Swapping residues in a nanobody against a SarA/Rot family regulator

The target is a SarA/Rot family transcriptional regulator from Mammaliicoccus sciuri.

Target sequence: MTEYKNELLKLNYLNFQVKKILKKNCALNIYHLKILKFINDNQKRRKYTALDFKEVLRINQTMLTHVISYLHDLNYYKKERLKQDERKIIVIVETRHKTKISQLINQIEIDFQHNLNEISTDLNTDYFVDYAIEINRVMSDIHFNINHQYKMNIDQFMILLFIEMSHNGCRTLEDIKDQFGWDLVKNQ

Starting nanobody, numbered sequentially: QVQLQESGGGLVQAGGSLRLSCAASGTDFKDSLMGWYRQAPGKEREFVAAIGFSGSTVYADSVKGRFTISRDNAKNTVYLQMNSLKPEDTAVYYCAVIRLSFRSTSGVAYWGQGTQVTVSS

Every structure and outcome here is computed from models of the binding interface, not measured.

Q: What does L33F+A50T+S101T do to the starting nanobody?

A: Predicted affinity falls sharply, and no reliable binding pose emerges. The binder's L33, in CDR1, rests against Q103, N106 and Q107 on a target helix, while its A50 and S101 only graze that helix. All three swaps add bulk, so crowding is a plausible cause.

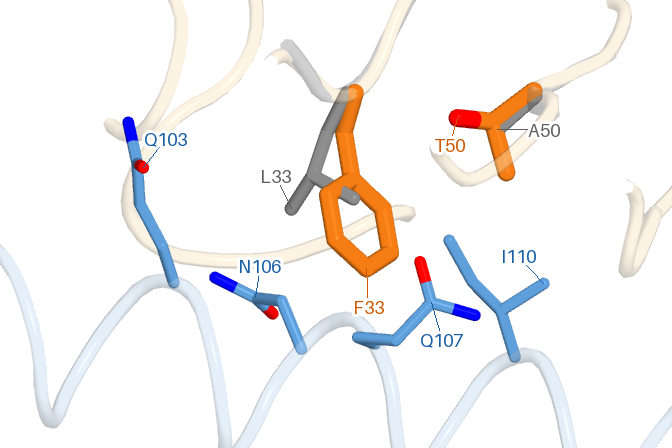
L33F and A50T on the parent's pose near target Q103, N106, Q107 and I110, with old side chains gray, new ones orange and target residues blue. Each close-up shows one of several predicted models, with close polar atoms joined by dashes; some don't hold up in repeat predictions, and the text doesn't count them.

Q: How does S54G+S56R+V58I fare in CDR2?

A: It underperforms badly in silico, with no dependable pose. In the parent sequence, both serines hydrogen-bond to target D111, S54 also bonds to Q107, and V58 covers target I110 and Q113. Arginine could pair with an aspartate in principle, but may be too long here.

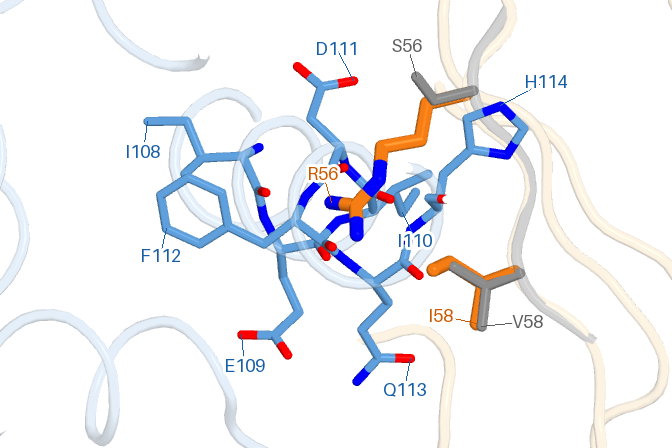
S56R and V58I on the parent's pose, near target I110, D111, Q113 and H114.

Q: What about L33R+G52I+R99K?

A: The result is a large predicted loss, and the complex cannot be placed with confidence. Arginine brings a charge to the leucine's uncharged patch, and isoleucine adds bulk where CDR2's G52 skims target Q107 and I110. Either seems more disruptive than lysine replacing CDR3's R99, which lies against target T99.

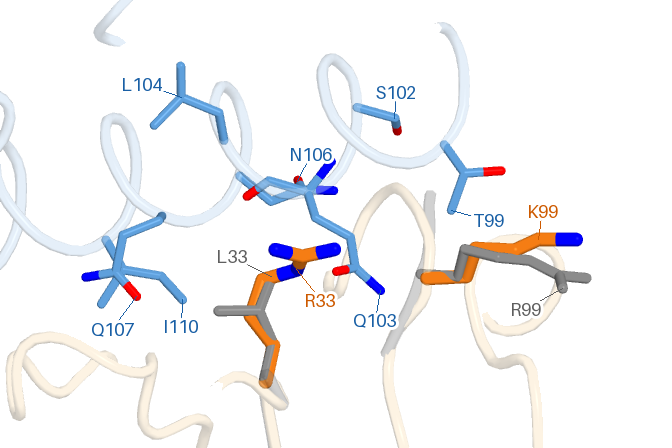
L33R and R99K on the parent's pose, near target T99, Q103, N106 and Q107.

Q: Where does L33W+S56R+L100G lead?

A: To a steep drop in predicted affinity, again without a trustworthy pose. Large side chains return to binder positions 33 and 56, both close against the target helix. Glycine may also loosen CDR3 where the backbone of L100 bonds to target N106.

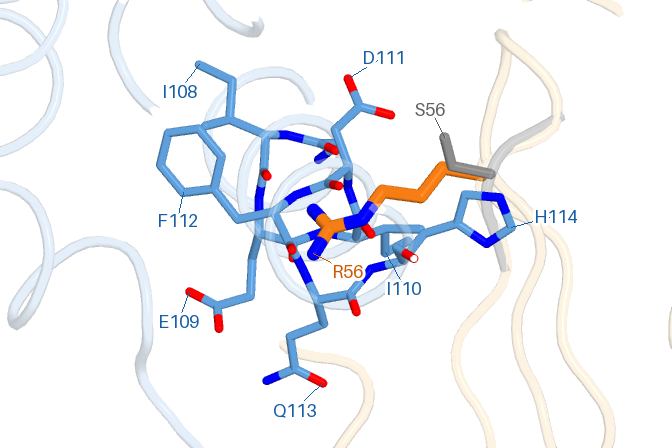
S56R on the parent's pose, near target I110, D111 and H114.

Q: What happens with G52A+V58I?

A: This step gives a predicted loss. The new alanine presses on target Q107 and I110, and isoleucine keeps the valine's contacts. However, binder F53 and S54 lose their hydrogen bonds to Q107, which binder D31 picks up instead. Even an extra methyl group may be enough to shift CDR2.

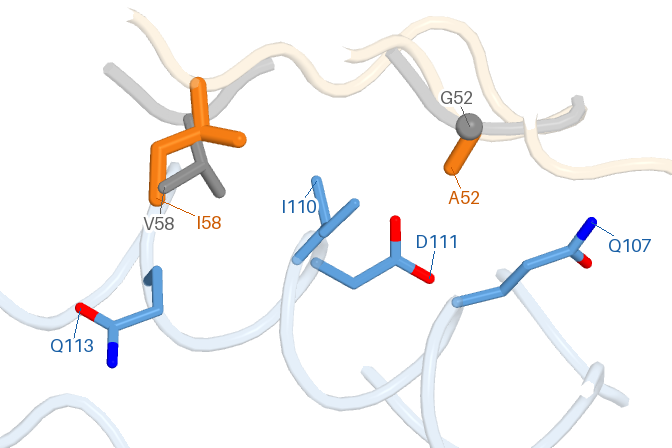
V58I and G52A beside target Q107, I110, D111 and Q113.

Q: How does F53I+S54D+S101I compare?

A: Predicted affinity falls a long way, and the pose is uncertain. The binder gives up the F53 ring that lies against target Q107. Aspartate also replaces a serine that bonds to target D111, probably bringing like charges together.

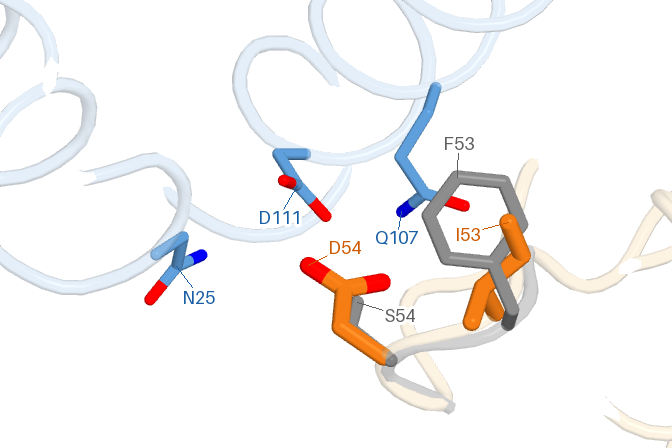
S54D and F53I on the parent's pose, near target N25, Q107 and D111.

Q: And F53L+S56T?

A: The pair heavily underperforms in silico, yielding no convincing complex. Leucine stays hydrophobic but lacks a flat face for target Q107. Threonine keeps the hydroxyl but adds a branch beside target I110, D111 and H114. Shape may therefore matter as much as chemical class.

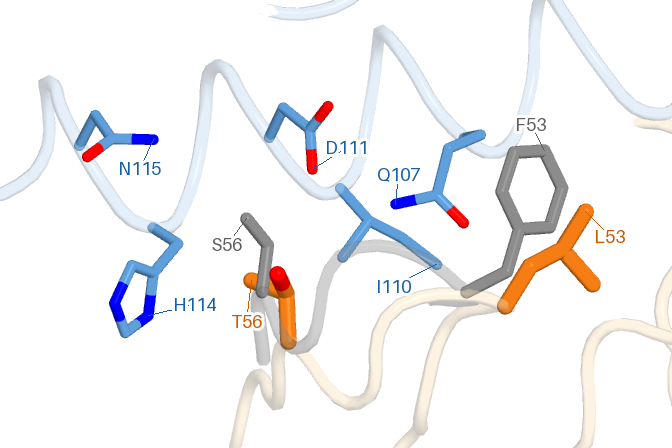
S56T and F53L near target Q107, I110, D111 and H114.

Q: What comes of F53H+L100R+S101I?

A: A large predicted loss follows, with no settled pose. Histidine offers target Q107 a smaller, more polar ring, while CDR3 gains charge and bulk near target N106. The three effects cannot be separated.

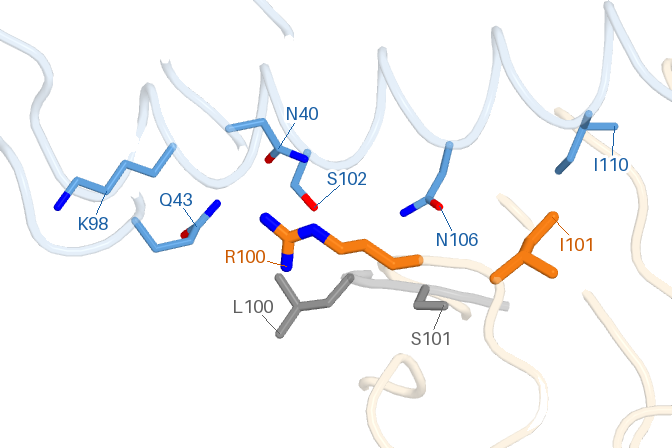
L100R and S101I on the parent's pose, near target N40, Q43, S102 and N106.

Q: What is the effect of S54D+T57A+S101A?

A: Predicted affinity drops steeply, and the model finds no reliable arrangement. Aspartate again sits near target D111, and alanine removes the hydroxyl of binder T57, which bonds to target H114. Charge repulsion is a reasonable suspect, though unproven.

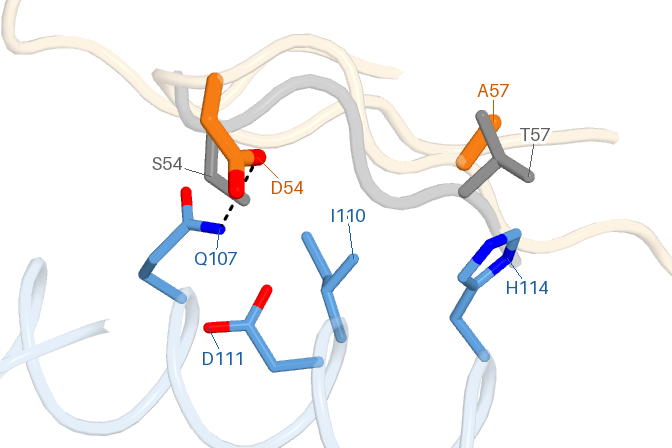
S54D and T57A near target Q107, I110, D111 and H114.

Q: How about S54R+I98R+S101N?

A: It falls far short of the parent sequence in silico, with no credible pose. Long, charged side chains replace S54 and CDR3's I98, which only brushes target Q103. Neither charge has helped at binder position 54, so fit may matter beyond electrostatics.

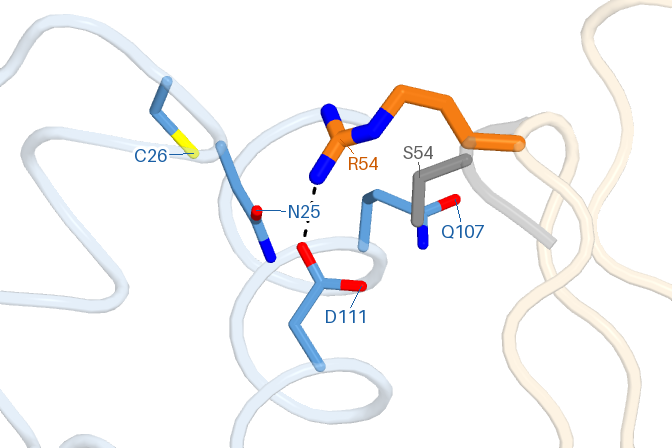
S54R near target N25, C26, Q107 and D111.

Q: What does L33V+R99G change?

A: It brings a predicted gain and becomes the parent sequence. V33 still rests on target N106 and Q107, and G99 keeps the backbone bond to N106. The backbones of binder V33 and I98 now bond to target Q103, and F53 leans on it too.

Smaller side chains seem to let the main chain approach the helix, consistent with the losses when position 33 grew. The gain comes despite losing binder R103's salt bridge to target E109 and binder L100's bond to N106.

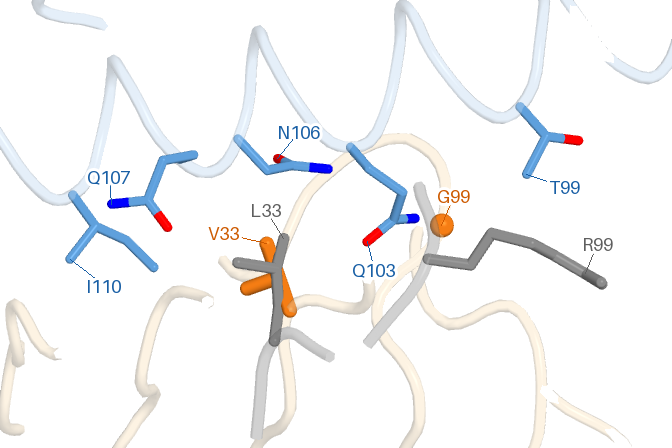
L33V and R99G near target T99, Q103, N106 and Q107.

Q: What follows from I51V+I98A+T105V?

A: Predicted affinity rises, and these swaps carry forward. A98 retains the backbone bond to target Q103, V51 only grazes target I110, and V105 makes no lasting contact. Elsewhere, binder V33 reaches I110, and binder F102 settles against target N106 and bonds to it through its backbone. Trimming position 98 may allow a closer fit, but the swaps' own contacts do not explain the gain.

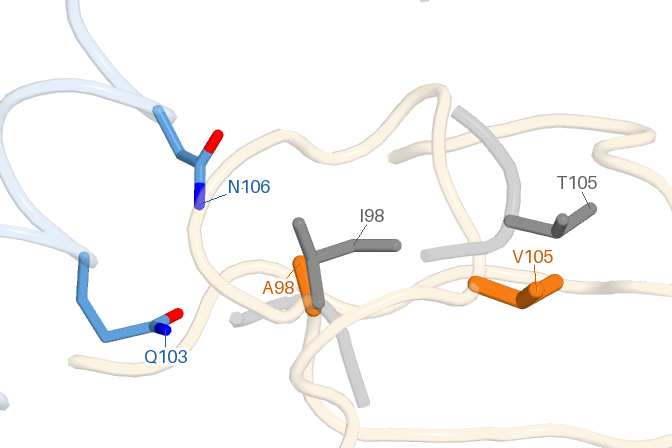
I98A and T105V, with target Q103 and N106.

Q: How does S32N+T57A+L100F perform?

A: It outperforms in silico and becomes the new parent sequence. F100 keeps the leucine's contact with target Q43 and adds a backbone bond to target N40, while binder R103 bonds to the backbone of target D126. N32, like the serine, hardly meets target Q103.

Meanwhile, position 57 loses its bond to target H114, and binder S54 loses those to Q107 and D111. A better seated CDR3 may outweigh these polar CDR2 contacts. Evidently T57A, also part of an earlier loss, can be tolerated.

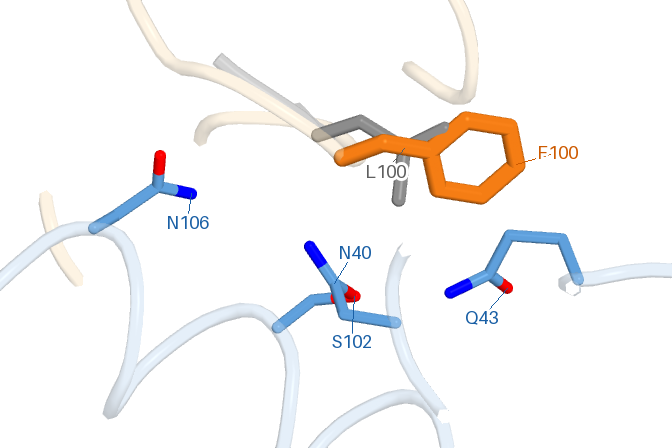
L100F near target N40, Q43, S102 and N106.

Q: What does G52F+V58Q+F102T do?

A: It causes a large predicted loss, leaving no dependable pose. All three positions face target I110. Polar side chains replace the hydrophobic cover from binder V58 and F102, and a ring enters position 52, where each enlargement has accompanied a loss.

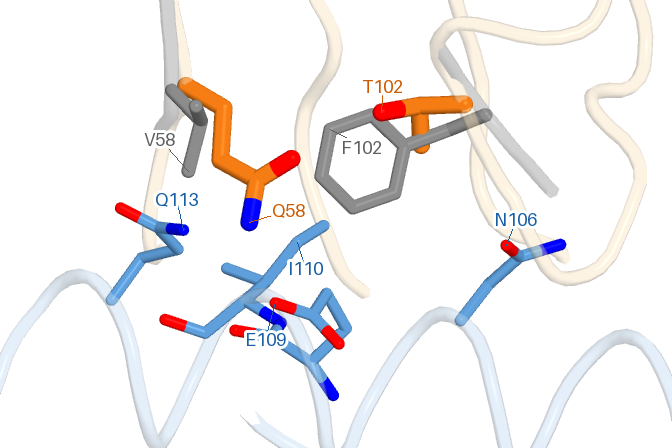
V58Q and F102T on the parent's pose, near target N106, E109, I110 and Q113.

Q: What is the outcome of F53Y+A98G?

A: Predicted affinity falls sharply. Y53 keeps the backbone bond to target Q107 but no longer lies against Q103 and Q107, and G98 loses the bond to Q103. Binder V33, F100 and F102 lose their backbone bonds too, and renewed serine bonds to target D111 do not compensate. Glycine may leave CDR3 too flexible, or tyrosine's hydroxyl may displace the ring.

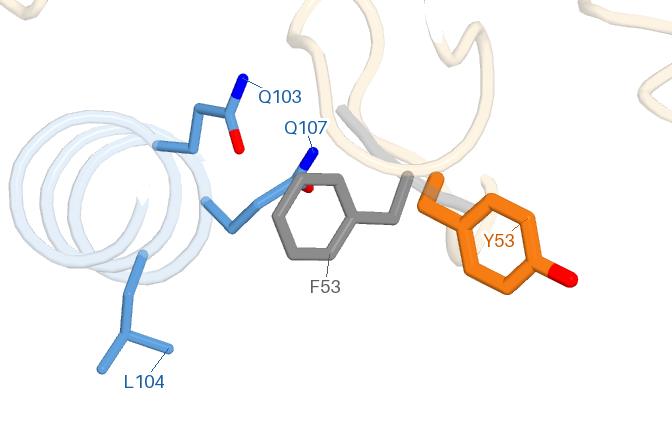
F53Y near target Q103, L104 and Q107.

The best design carries S32N+L33V+I51V+T57A+I98A+R99G+L100F+T105V. It far outperforms the start in silico and has a confidently predicted interface.

Final sequence: QVQLQESGGGLVQAGGSLRLSCAASGTDFKDNVMGWYRQAPGKEREFVAAVGFSGSAVYADSVKGRFTISRDNAKNTVYLQMNSLKPEDTAVYYCAVAGFSFRSVSGVAYWGQGTQVTVSS

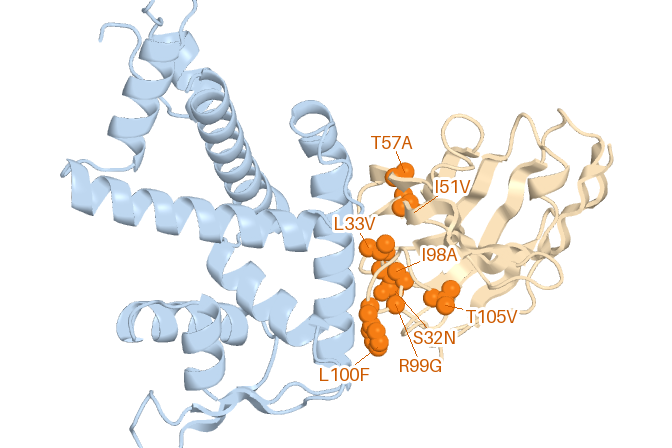
The whole final complex, with the target pale blue, the binder pale orange and side chains that differ from the start as orange spheres.

The predictions favor a binder that brings its backbone close to target Q103, N106 and Q107. Small side chains at binder V33, A98 and G99 appear to allow those hydrogen bonds, with G52 leaving room nearby. Hydrophobic V33, V58 and F102 cover target I110, and the F53 ring lies across Q103 and Q107. At the edges, binder F100 meets target N40 and Q43, and binder R103 forms a salt bridge with target D126.

The models disfavor bulk at binder positions 33, 52 and 56, charge at 54, polar replacements at 58 and 102, arginine or glycine at 98 and 100, and replacing F53 or S101. Because every step combines swaps, these preferences are inferences from patterns.